Nanobody mutants against the Staphylococcus GA-like domain-containing protein

The target was the GA-like domain-containing protein from Staphylococcus.

Target sequence (possibly a single domain): VTSPEVNDQDANGVLDTEQLSKAEQAIEAVEQAKSAVDNKLTEITSDGLVNPSEKAELDQLIEALETAKADALTKLNNVPNGTTGKAELQKRLDQIGTVTAPEVNDQD

Starting nanobody (numbered sequentially, not by an antibody scheme): QLQLVESGGGLVQAGGSLRLSCTASGSMRFMGWFRQGPGKEREFVAVINWRNGKTYYVDSVKGRFTISRDNAKNTLYLQMNSLKSEDTAVYYCAALESFYPDDAYWGKGTRVTVSS

Here is the predicted structure of the unmutated complex.
């Protein structure tokens, strides 16, 4: 019941590592969602034409990206300040930026 | 430009309640509240995805604060219960197309002071 069960592993940081790992997994999901958006955007714009169906697909990917970003930020807030690795994860999330869908037609 | 006007701030005793309102001239994907306490960076407090209604809260306010909306009036609310001195801050209404607020629209803020 004592040391192997309570701090079976490197007691230093096991609990912080779990929260950090959950935040990192969420950030990886953001990065994957960002890649999906970037790939679709490249595909759509390489043709020079953006039809309503392509716009709808892109909009769905952007909504998934924004949902993933909100989830990741929330999980990152659960990581205690000062935890090694938190600042790096925050920087990765910051680098995702904002994505705007291309114009389907003329700019009104 | 999107216009955001907050109201409802004031002085309140610890344990008390306040309700903040934000009237917006339009909406964006995320609408929410951020705050800046003395000597601190601005932090998110509560955000709602206007399209699907999903809400997000910083852990320190969960169970005490409730974000809500009136879609017809483009009005956002923050019900703050069980207030603590650490809730003292200027509260900003925000509209964001992306949750990460590089290009957010901000209101002027409304001050909330929680006295002991």
């Amino acid at each position: 019941v004592t040391s192997p069960e309570v701090n079976d592993q490197d007691a230093n940081g096991v609990l912080d590592t779990e929260q950090l790992s959950k935040a990192e997994q969420a950030i990886e999901a953001v990065e994957q969602a960002k890649s999906a958006v970037d790939n679709k955007l490249t595909e759509i714009t390489s043709d020079g034409l953006v039809n309503p169906s392509e716009k709808a697909e892109l909009d769905q990917l952007i909504e998934a990206l924004e949902t993933a970003k909100a989830d990741a930020l929330t999980k990152l807030n659960n990581v205690p300040n000062g935890t090694t690795g938190k600042a790096e994860l925050q920087k990765r999330l910051d680098q995702i930026g904002t994505v705007t869908a291309p114009e389907v037609n003329d700019q009104d | 430009q999107l216009q955001l006007v907050e109201s409802g701030g004031g002085l309140v005793q610890a344990g008390g309640s306040l309700r903040l309102s934000c009237t917006a001239s339009g909406s964006m994907r995320f609408m929410g509240w951020f705050r800046q306490g003395p000597g601190k960076e601005r932090e998110f407090v509560a955000v709602i995805n206007w399209r699907n209604g999903k809400t997000y809260y910083v852990d320190s306010v969960k169970g005490r604060f409730t974000i809500s909306r009136d879609n017809a009036k483009n009005t956002l609310y923050l019900q703050m219960n069980s207030l603590k001195s650490e809730d003292t801050a200027v509260y900003y209404c925000a509209a964001l197309e992306s949750f990460y607020p590089d290009d957010a629209y901000w209101g002027k803020g409304t001050r909330v002071t929680v006295s002991s």

All structures and binding outcomes here were predicted by computation, and none came from an assay.

1. The first mutant carried Y56F, which removed the hydroxyl from binder Tyr56, a residue resting on target Ala70. Y56F left the nanobody a weaker predicted binder than its parent, the starting design. The mutant could not be placed on the target with confidence. Tyr56 had shown no hydrogen bond to the target, so its contacts did not explain the loss.

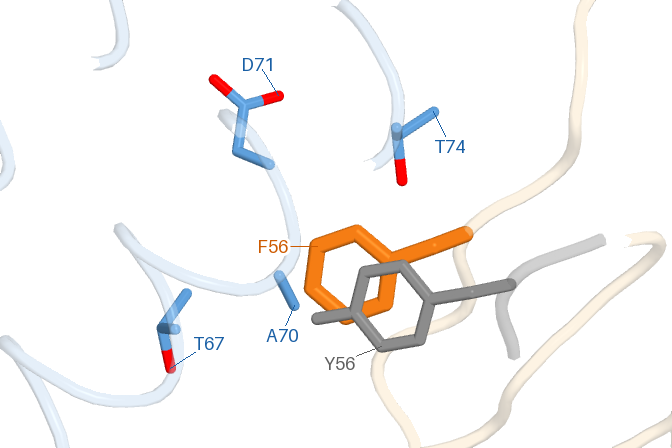
Y56F beside target Thr67, Ala70, Asp71 and Thr74, with the old side chain in gray, the new one in orange and target residues in blue. Dashes in these pictures mark polar contacts in a single prediction; the description keeps to bonds found in a majority of the models.

2. S98D put an acid in place of binder Ser98, which hydrogen-bonded to target Glu66 and Lys69. Following S98D, the modeled complex was less stable, and the swap was dropped. No reliable binding geometry emerged. A carboxylate so close to Glu66 was probably repelled, despite the neighboring lysine.

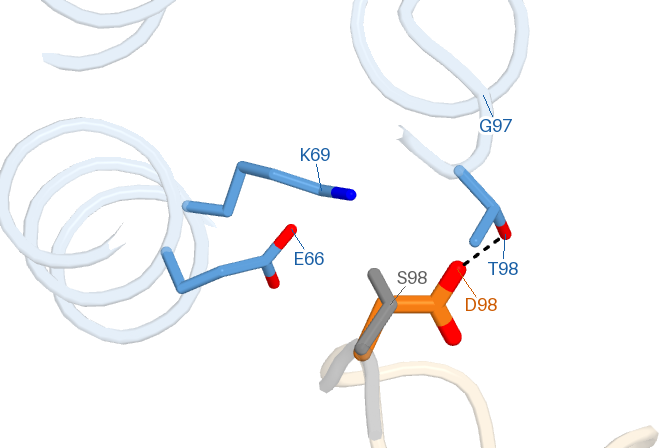
S98D with target Glu66, Lys69, Gly97 and Thr98.

3. Y56F+F99L+Y100R changed three aromatic binder residues. Tyr56 lay against target Ala70, Phe99 covered target Ala70 and Leu73 while its backbone hydrogen-bonded to Glu66, and Tyr100 hydrogen-bonded to target Gln90. The predicted effect on affinity was beneficial, and this mutant became the parent. Phe56 touched target Ala70 and Asp71, Leu99 kept the packing on Ala70 and Leu73 without the backbone bond, and Arg100 only grazed target Asp94 and Ile96. Binder Phe44 also came into contact with target Leu73, Thr74 and Asn77. The nanobody may have settled more closely against the helix, but no single swap could be credited, and Y56F alone had been unfavorable.

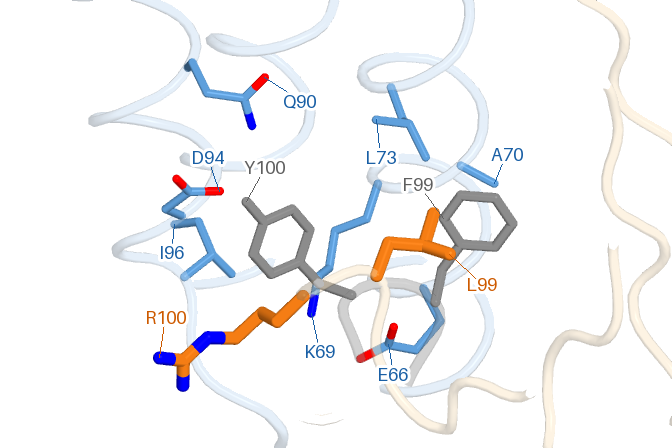
F99L and Y100R with target Glu66, Lys69, Ala70, Leu73, Gln90, Asp94 and Ile96.

4. F56A cut binder Phe56, which packed against target Ala70 and Asp71, back to a methyl group. The predicted grip of the F56A mutant on the target loosened sharply, so the parent was kept. The model gave no trustworthy placement. Alanine was probably too small to cover the helix surface that had lain under the ring.

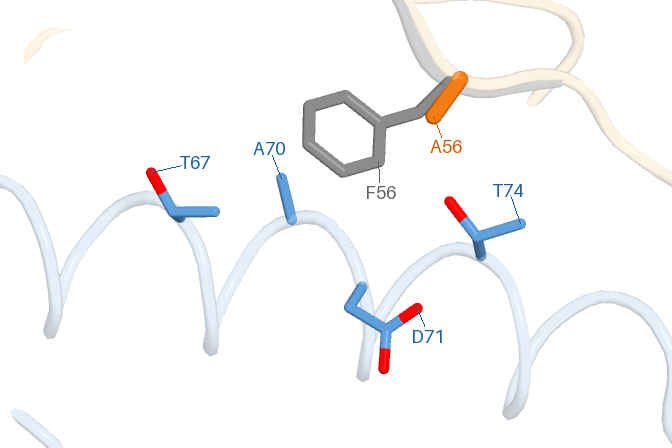
F56A laid onto the parent's pose, with target Thr67, Ala70, Asp71 and Thr74.

5. R29N put a short, neutral amide in place of binder Arg29, which formed a salt bridge with target Glu63 and lay along Glu66. When R29N was modeled, the complex was strongly destabilized, and the swap was discarded. No dependable pose was found. Asparagine likely lacked both the charge and the reach to engage these glutamates.

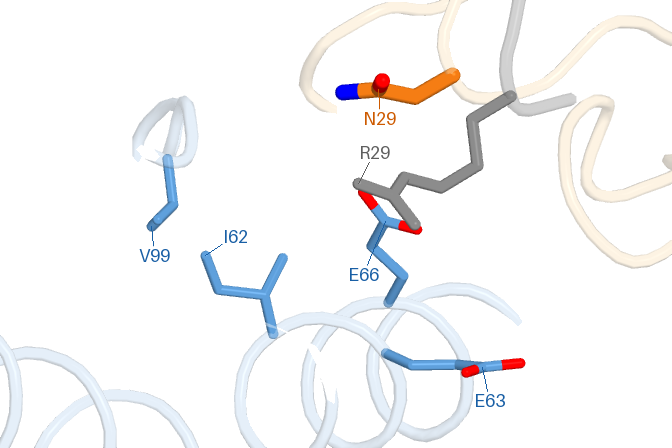
R29N with target Ile62, Glu63, Glu66 and Val99.

6. R29H exchanged the same arginine, the partner of target Glu63 and Glu66, for histidine. R29H left the nanobody a much weaker binder in the prediction, and the parent stood. Its position on the target was again uncertain. Histidine, shorter and mostly uncharged at neutral pH, was presumably a poor match for the acidic patch.

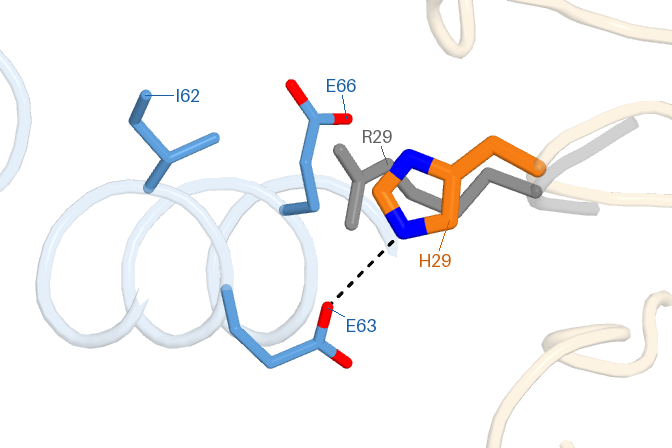
R29H with target Ile62, Glu63 and Glu66.

7. F30Q placed a polar side chain at binder Phe30, whose ring sat against target Glu66 and Ala70. Following F30Q, the complex was predicted to be less stable, so Phe30 stayed. Gln30 hydrogen-bonded to the backbone of target Glu66 but did not reproduce the packing. That bond apparently did not repay the loss of nonpolar contact and the cost of taking an amide out of water.

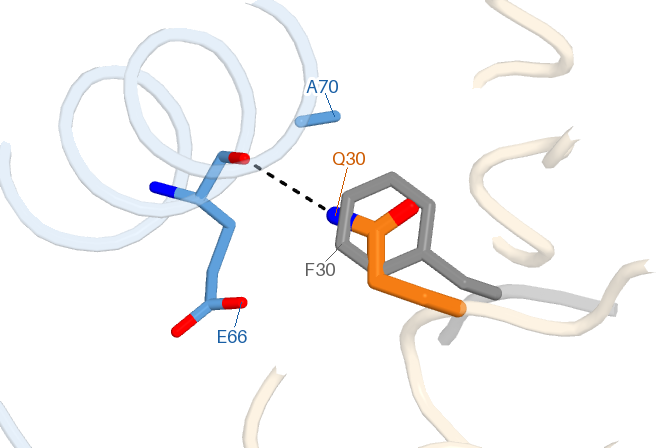
F30Q with target Glu66 and Ala70.

8. R29K substituted lysine for binder Arg29, which paired with target Glu63 and leaned on Glu66. The expected effect on affinity was strongly detrimental, and the swap was not kept. Lys29 formed a salt bridge with Glu66 instead, and the pose shifted. Binder Asn49 and Ser98 lost their hydrogen bonds to target Glu63 and Lys69, respectively, and binder Leu99 came off target Leu73. Positive charge alone thus seemed insufficient, and arginine's length and broad guanidinium group probably helped hold the interface in register.

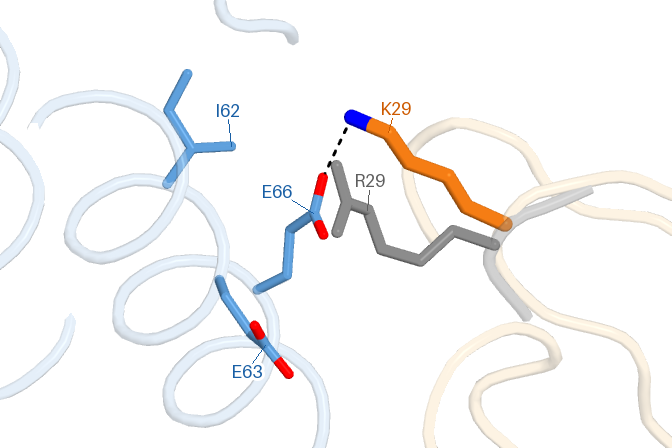
R29K with target Ile62, Glu63 and Glu66.

9. R29Y+E97D+L99I altered three binder residues: Arg29, which engaged target Glu63 and Glu66; Glu97, which just brushed target Glu66; and Leu99, which sat on target Ala70 and Leu73. The computed grip of this mutant loosened greatly, and none of the swaps was retained. No convincing pose was obtained. Losing Arg29 was a plausible cause, given the other swaps there, but the shorter acid and the β-branched isoleucine could also have contributed.

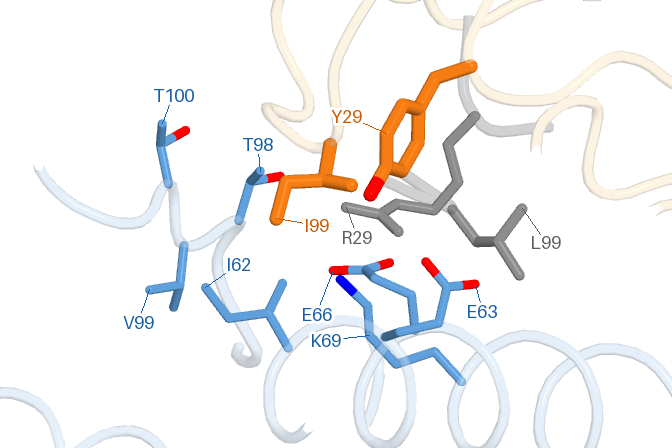
L99I and R29Y laid onto the parent's pose, with target Ile62, Glu63, Glu66, Lys69 and Thr98 to Thr100.

10. S98Q lengthened binder Ser98, which in this parent hydrogen-bonded to target Lys69. When S98Q was modeled, the complex was stabilized, and the mutant became the new parent. Binder Gln98 packed against target Glu66 and Thr98 and hydrogen-bonded to the backbone of target Val99. Binder Arg100 also gained a hydrogen bond to the backbone of target Ile96. The longer, neutral side chain appeared to bridge the target's helix and the adjacent loop without bringing negative charge near Glu66.

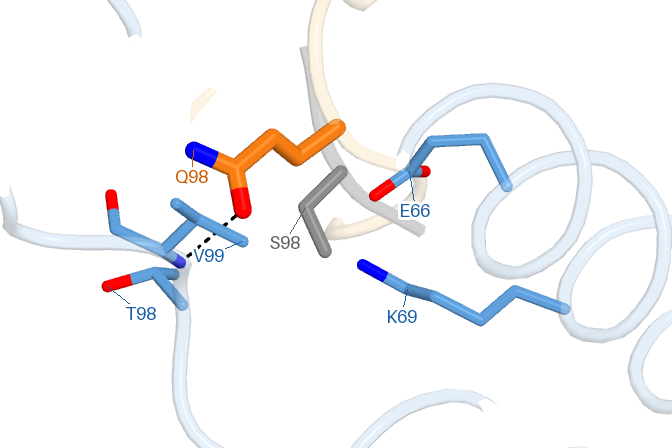
S98Q with target Glu66, Lys69, Thr98 and Val99.

11. Q98T put threonine at binder Gln98, which contacted target Glu66, Thr98 and the Val99 backbone. Q98T left the nanobody a far weaker predicted binder, so glutamine was retained. The threonine still touched target Thr98 but reached neither Glu66 nor Val99, while binder Lys54 picked up a contact with target Thr67. In this parent, the span from helix to loop seemed to depend on glutamine's length.

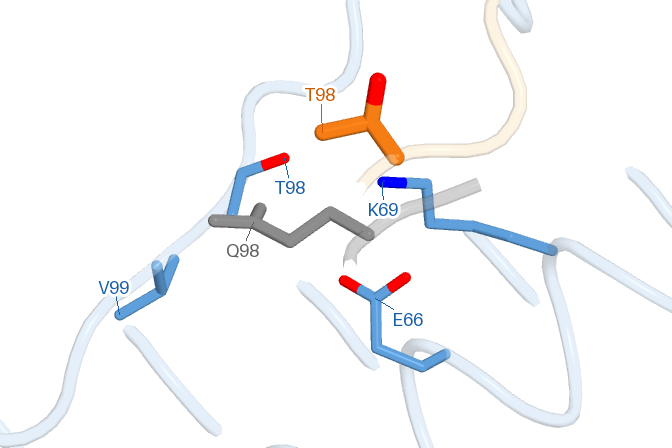
Q98T with target Glu66, Lys69, Thr98 and Val99.

12. N49L replaced binder Asn49, a hydrogen-bond partner of target Glu63, with a nonpolar residue of similar size. Following N49L, the computed complex was more stable, and this mutant took over as parent. Leu49 nestled against target Glu66 and Thr67. Binder Arg29 moved its salt bridge from Glu63 to Glu66, met target Thr98 and hydrogen-bonded to the backbone of target Val99. Meanwhile, binder Phe30 left target Ala70, and binder Gln98 left Glu66. The gain probably reflected both leucine's fit against the carbon atoms of two polar side chains and the new link that Arg29 made between helix and loop.

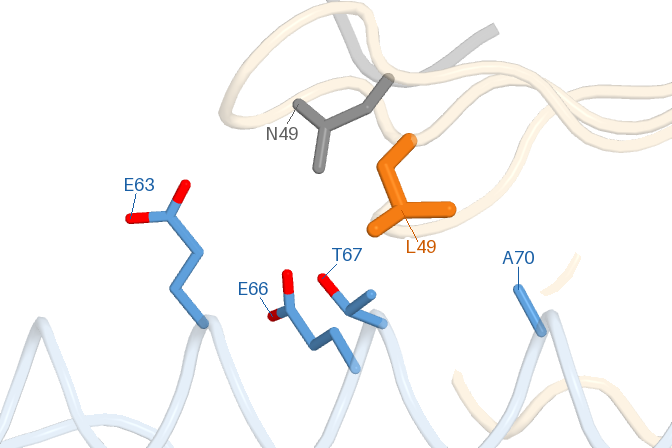
N49L with target Glu63, Glu66, Thr67 and Ala70.

13. F56L put an aliphatic side chain at binder Phe56, which by then covered target Thr67, Ala70 and Asp71. The predicted effect on affinity was severely detrimental, and the parent was unchanged. The mutant found no well-defined place on the target. Hydrophobicity alone appeared inadequate here, perhaps because a flat ring better fitted the shallow surface around Ala70.

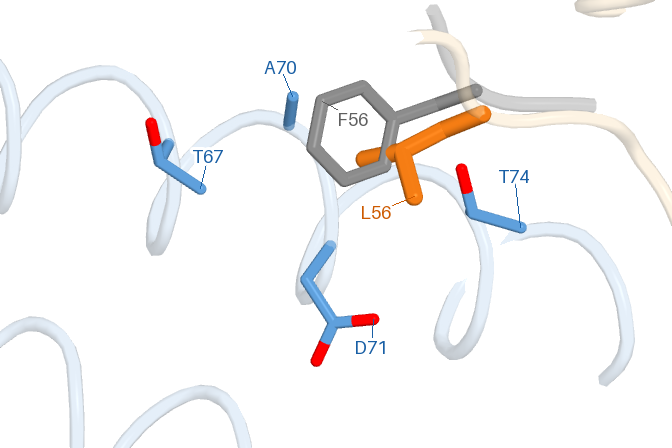
F56L with target Thr67, Ala70, Asp71 and Thr74.

14. L49R introduced a positive charge at binder Leu49, which lay against target Glu66 and Thr67. The modeled grip of the L49R mutant loosened markedly, so leucine stayed. Arg49 formed a salt bridge with target Glu63, and binder Arg51 switched its own bridge from Glu66 to Glu63. Binder Arg29 lost a hydrogen bond to target Thr100, although binder Phe30 and Gln98 regained packing on target Ala70 and Thr98, respectively. Another arginine probably competed with those already serving the glutamates, while also giving up leucine's packing.

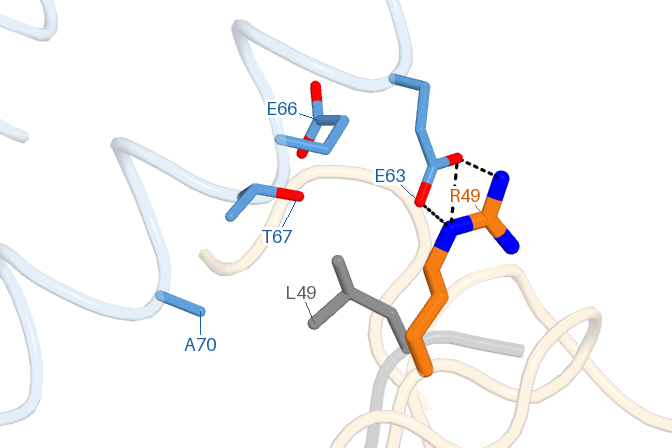
L49R with target Glu63, Glu66, Thr67 and Ala70.

15. F56I exchanged the ring of binder Phe56, lying over target Thr67, Ala70 and Asp71, for isoleucine. When F56I was modeled, the complex was heavily destabilized, and the swap was set aside. No pose could be assigned reliably. Together with alanine and leucine, this suggested a need for an aromatic ring at this position.

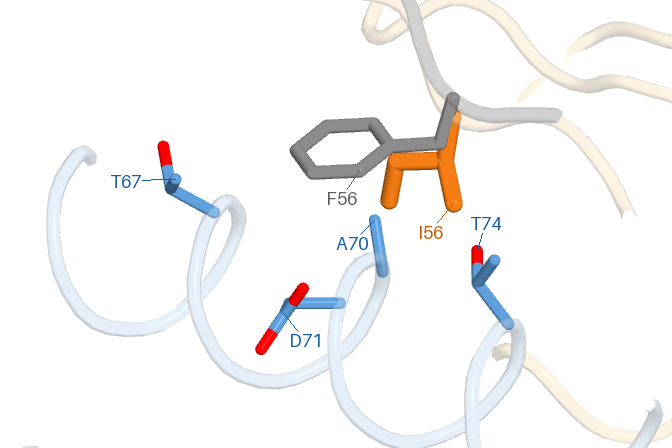
F56I laid onto the parent's pose, with target Thr67, Ala70, Asp71 and Thr74.

16. Q98T was made again, now in the parent carrying Leu49. Here binder Gln98 touched target Gly97, hydrogen-bonded to the backbone of target Thr98 and used its own backbone to bond to target Lys69. Q98T left the nanobody about as good a predicted binder as before, and the parent was kept. The threonine preserved only the backbone bond to Lys69, and binder Arg100 lost its salt bridge with target Asp94. Glutamine may have mattered less than in mutant 11 because binder Arg29 had taken over the contacts with target Glu66 and Val99.

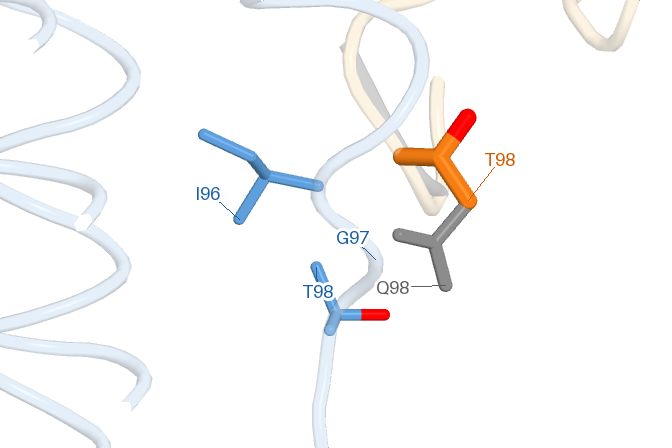
Q98T with target Ile96, Gly97 and Thr98.

17. R100T shortened and neutralized binder Arg100, which held target Asp94 through packing, a salt bridge and a hydrogen bond to its backbone. Essentially no effect on affinity was expected from R100T, and the swap was not carried forward. The threonine kept only the packing against Asp94. The salt bridge therefore seemed to add little, as is common for ion pairs exposed to water.

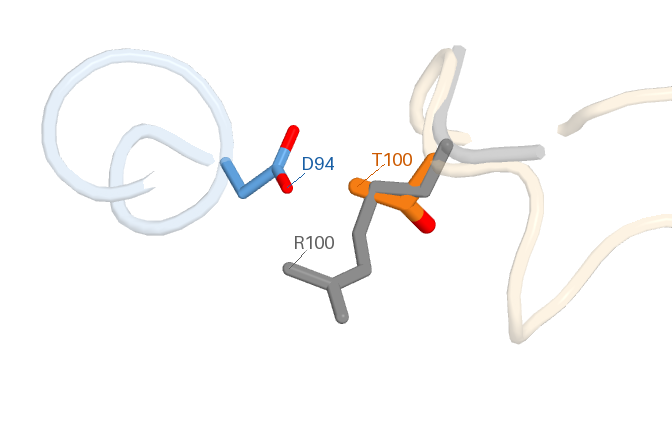
R100T with target Asp94.

The best design overall was mutant 12, which carried N49L+Y56F+S98Q+F99L+Y100R. It was predicted to bind far better than the starting nanobody, and its interface was modeled with confidence.

Final sequence: QLQLVESGGGLVQAGGSLRLSCTASGSMRFMGWFRQGPGKEREFVAVILWRNGKTFYVDSVKGRFTISRDNAKNTLYLQMNSLKSEDTAVYYCAALEQLRPDDAYWGKGTRVTVSS

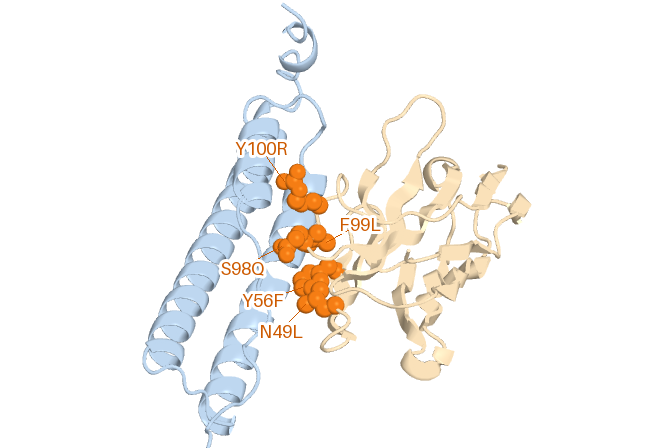
The whole final complex, with the target in pale blue, the binder in pale orange and the side chains that differ from the start as orange spheres.

The predictions favored a binder that covered the target helix from Glu63 to Asn78 and also reached the loop around target Thr98. Binder positions 29 and 56 were especially demanding. Position 29 needed arginine, which in the final model tied target Glu66 to that loop, and position 56 needed an aromatic ring over target Thr67, Ala70 and Asp71. Nonpolar side chains were preferred beside Glu66, with phenylalanine at binder position 30 and leucine at 49. Binder Phe44 and Leu99 covered the area around target Leu73, and binder Arg51, Asn52 and Asp59 added polar contacts, though none of these was tested alone. Glutamine was the safest choice at binder position 98, with threonine tolerated only once Leu49 was present, while position 100 accepted arginine or threonine.

The predictions argued against replacing binder Arg29, even with lysine, and against small or aliphatic residues at 56, glutamine at 30 and aspartate at 98. They also disfavored an extra arginine at 49, despite the acidic target surface facing it.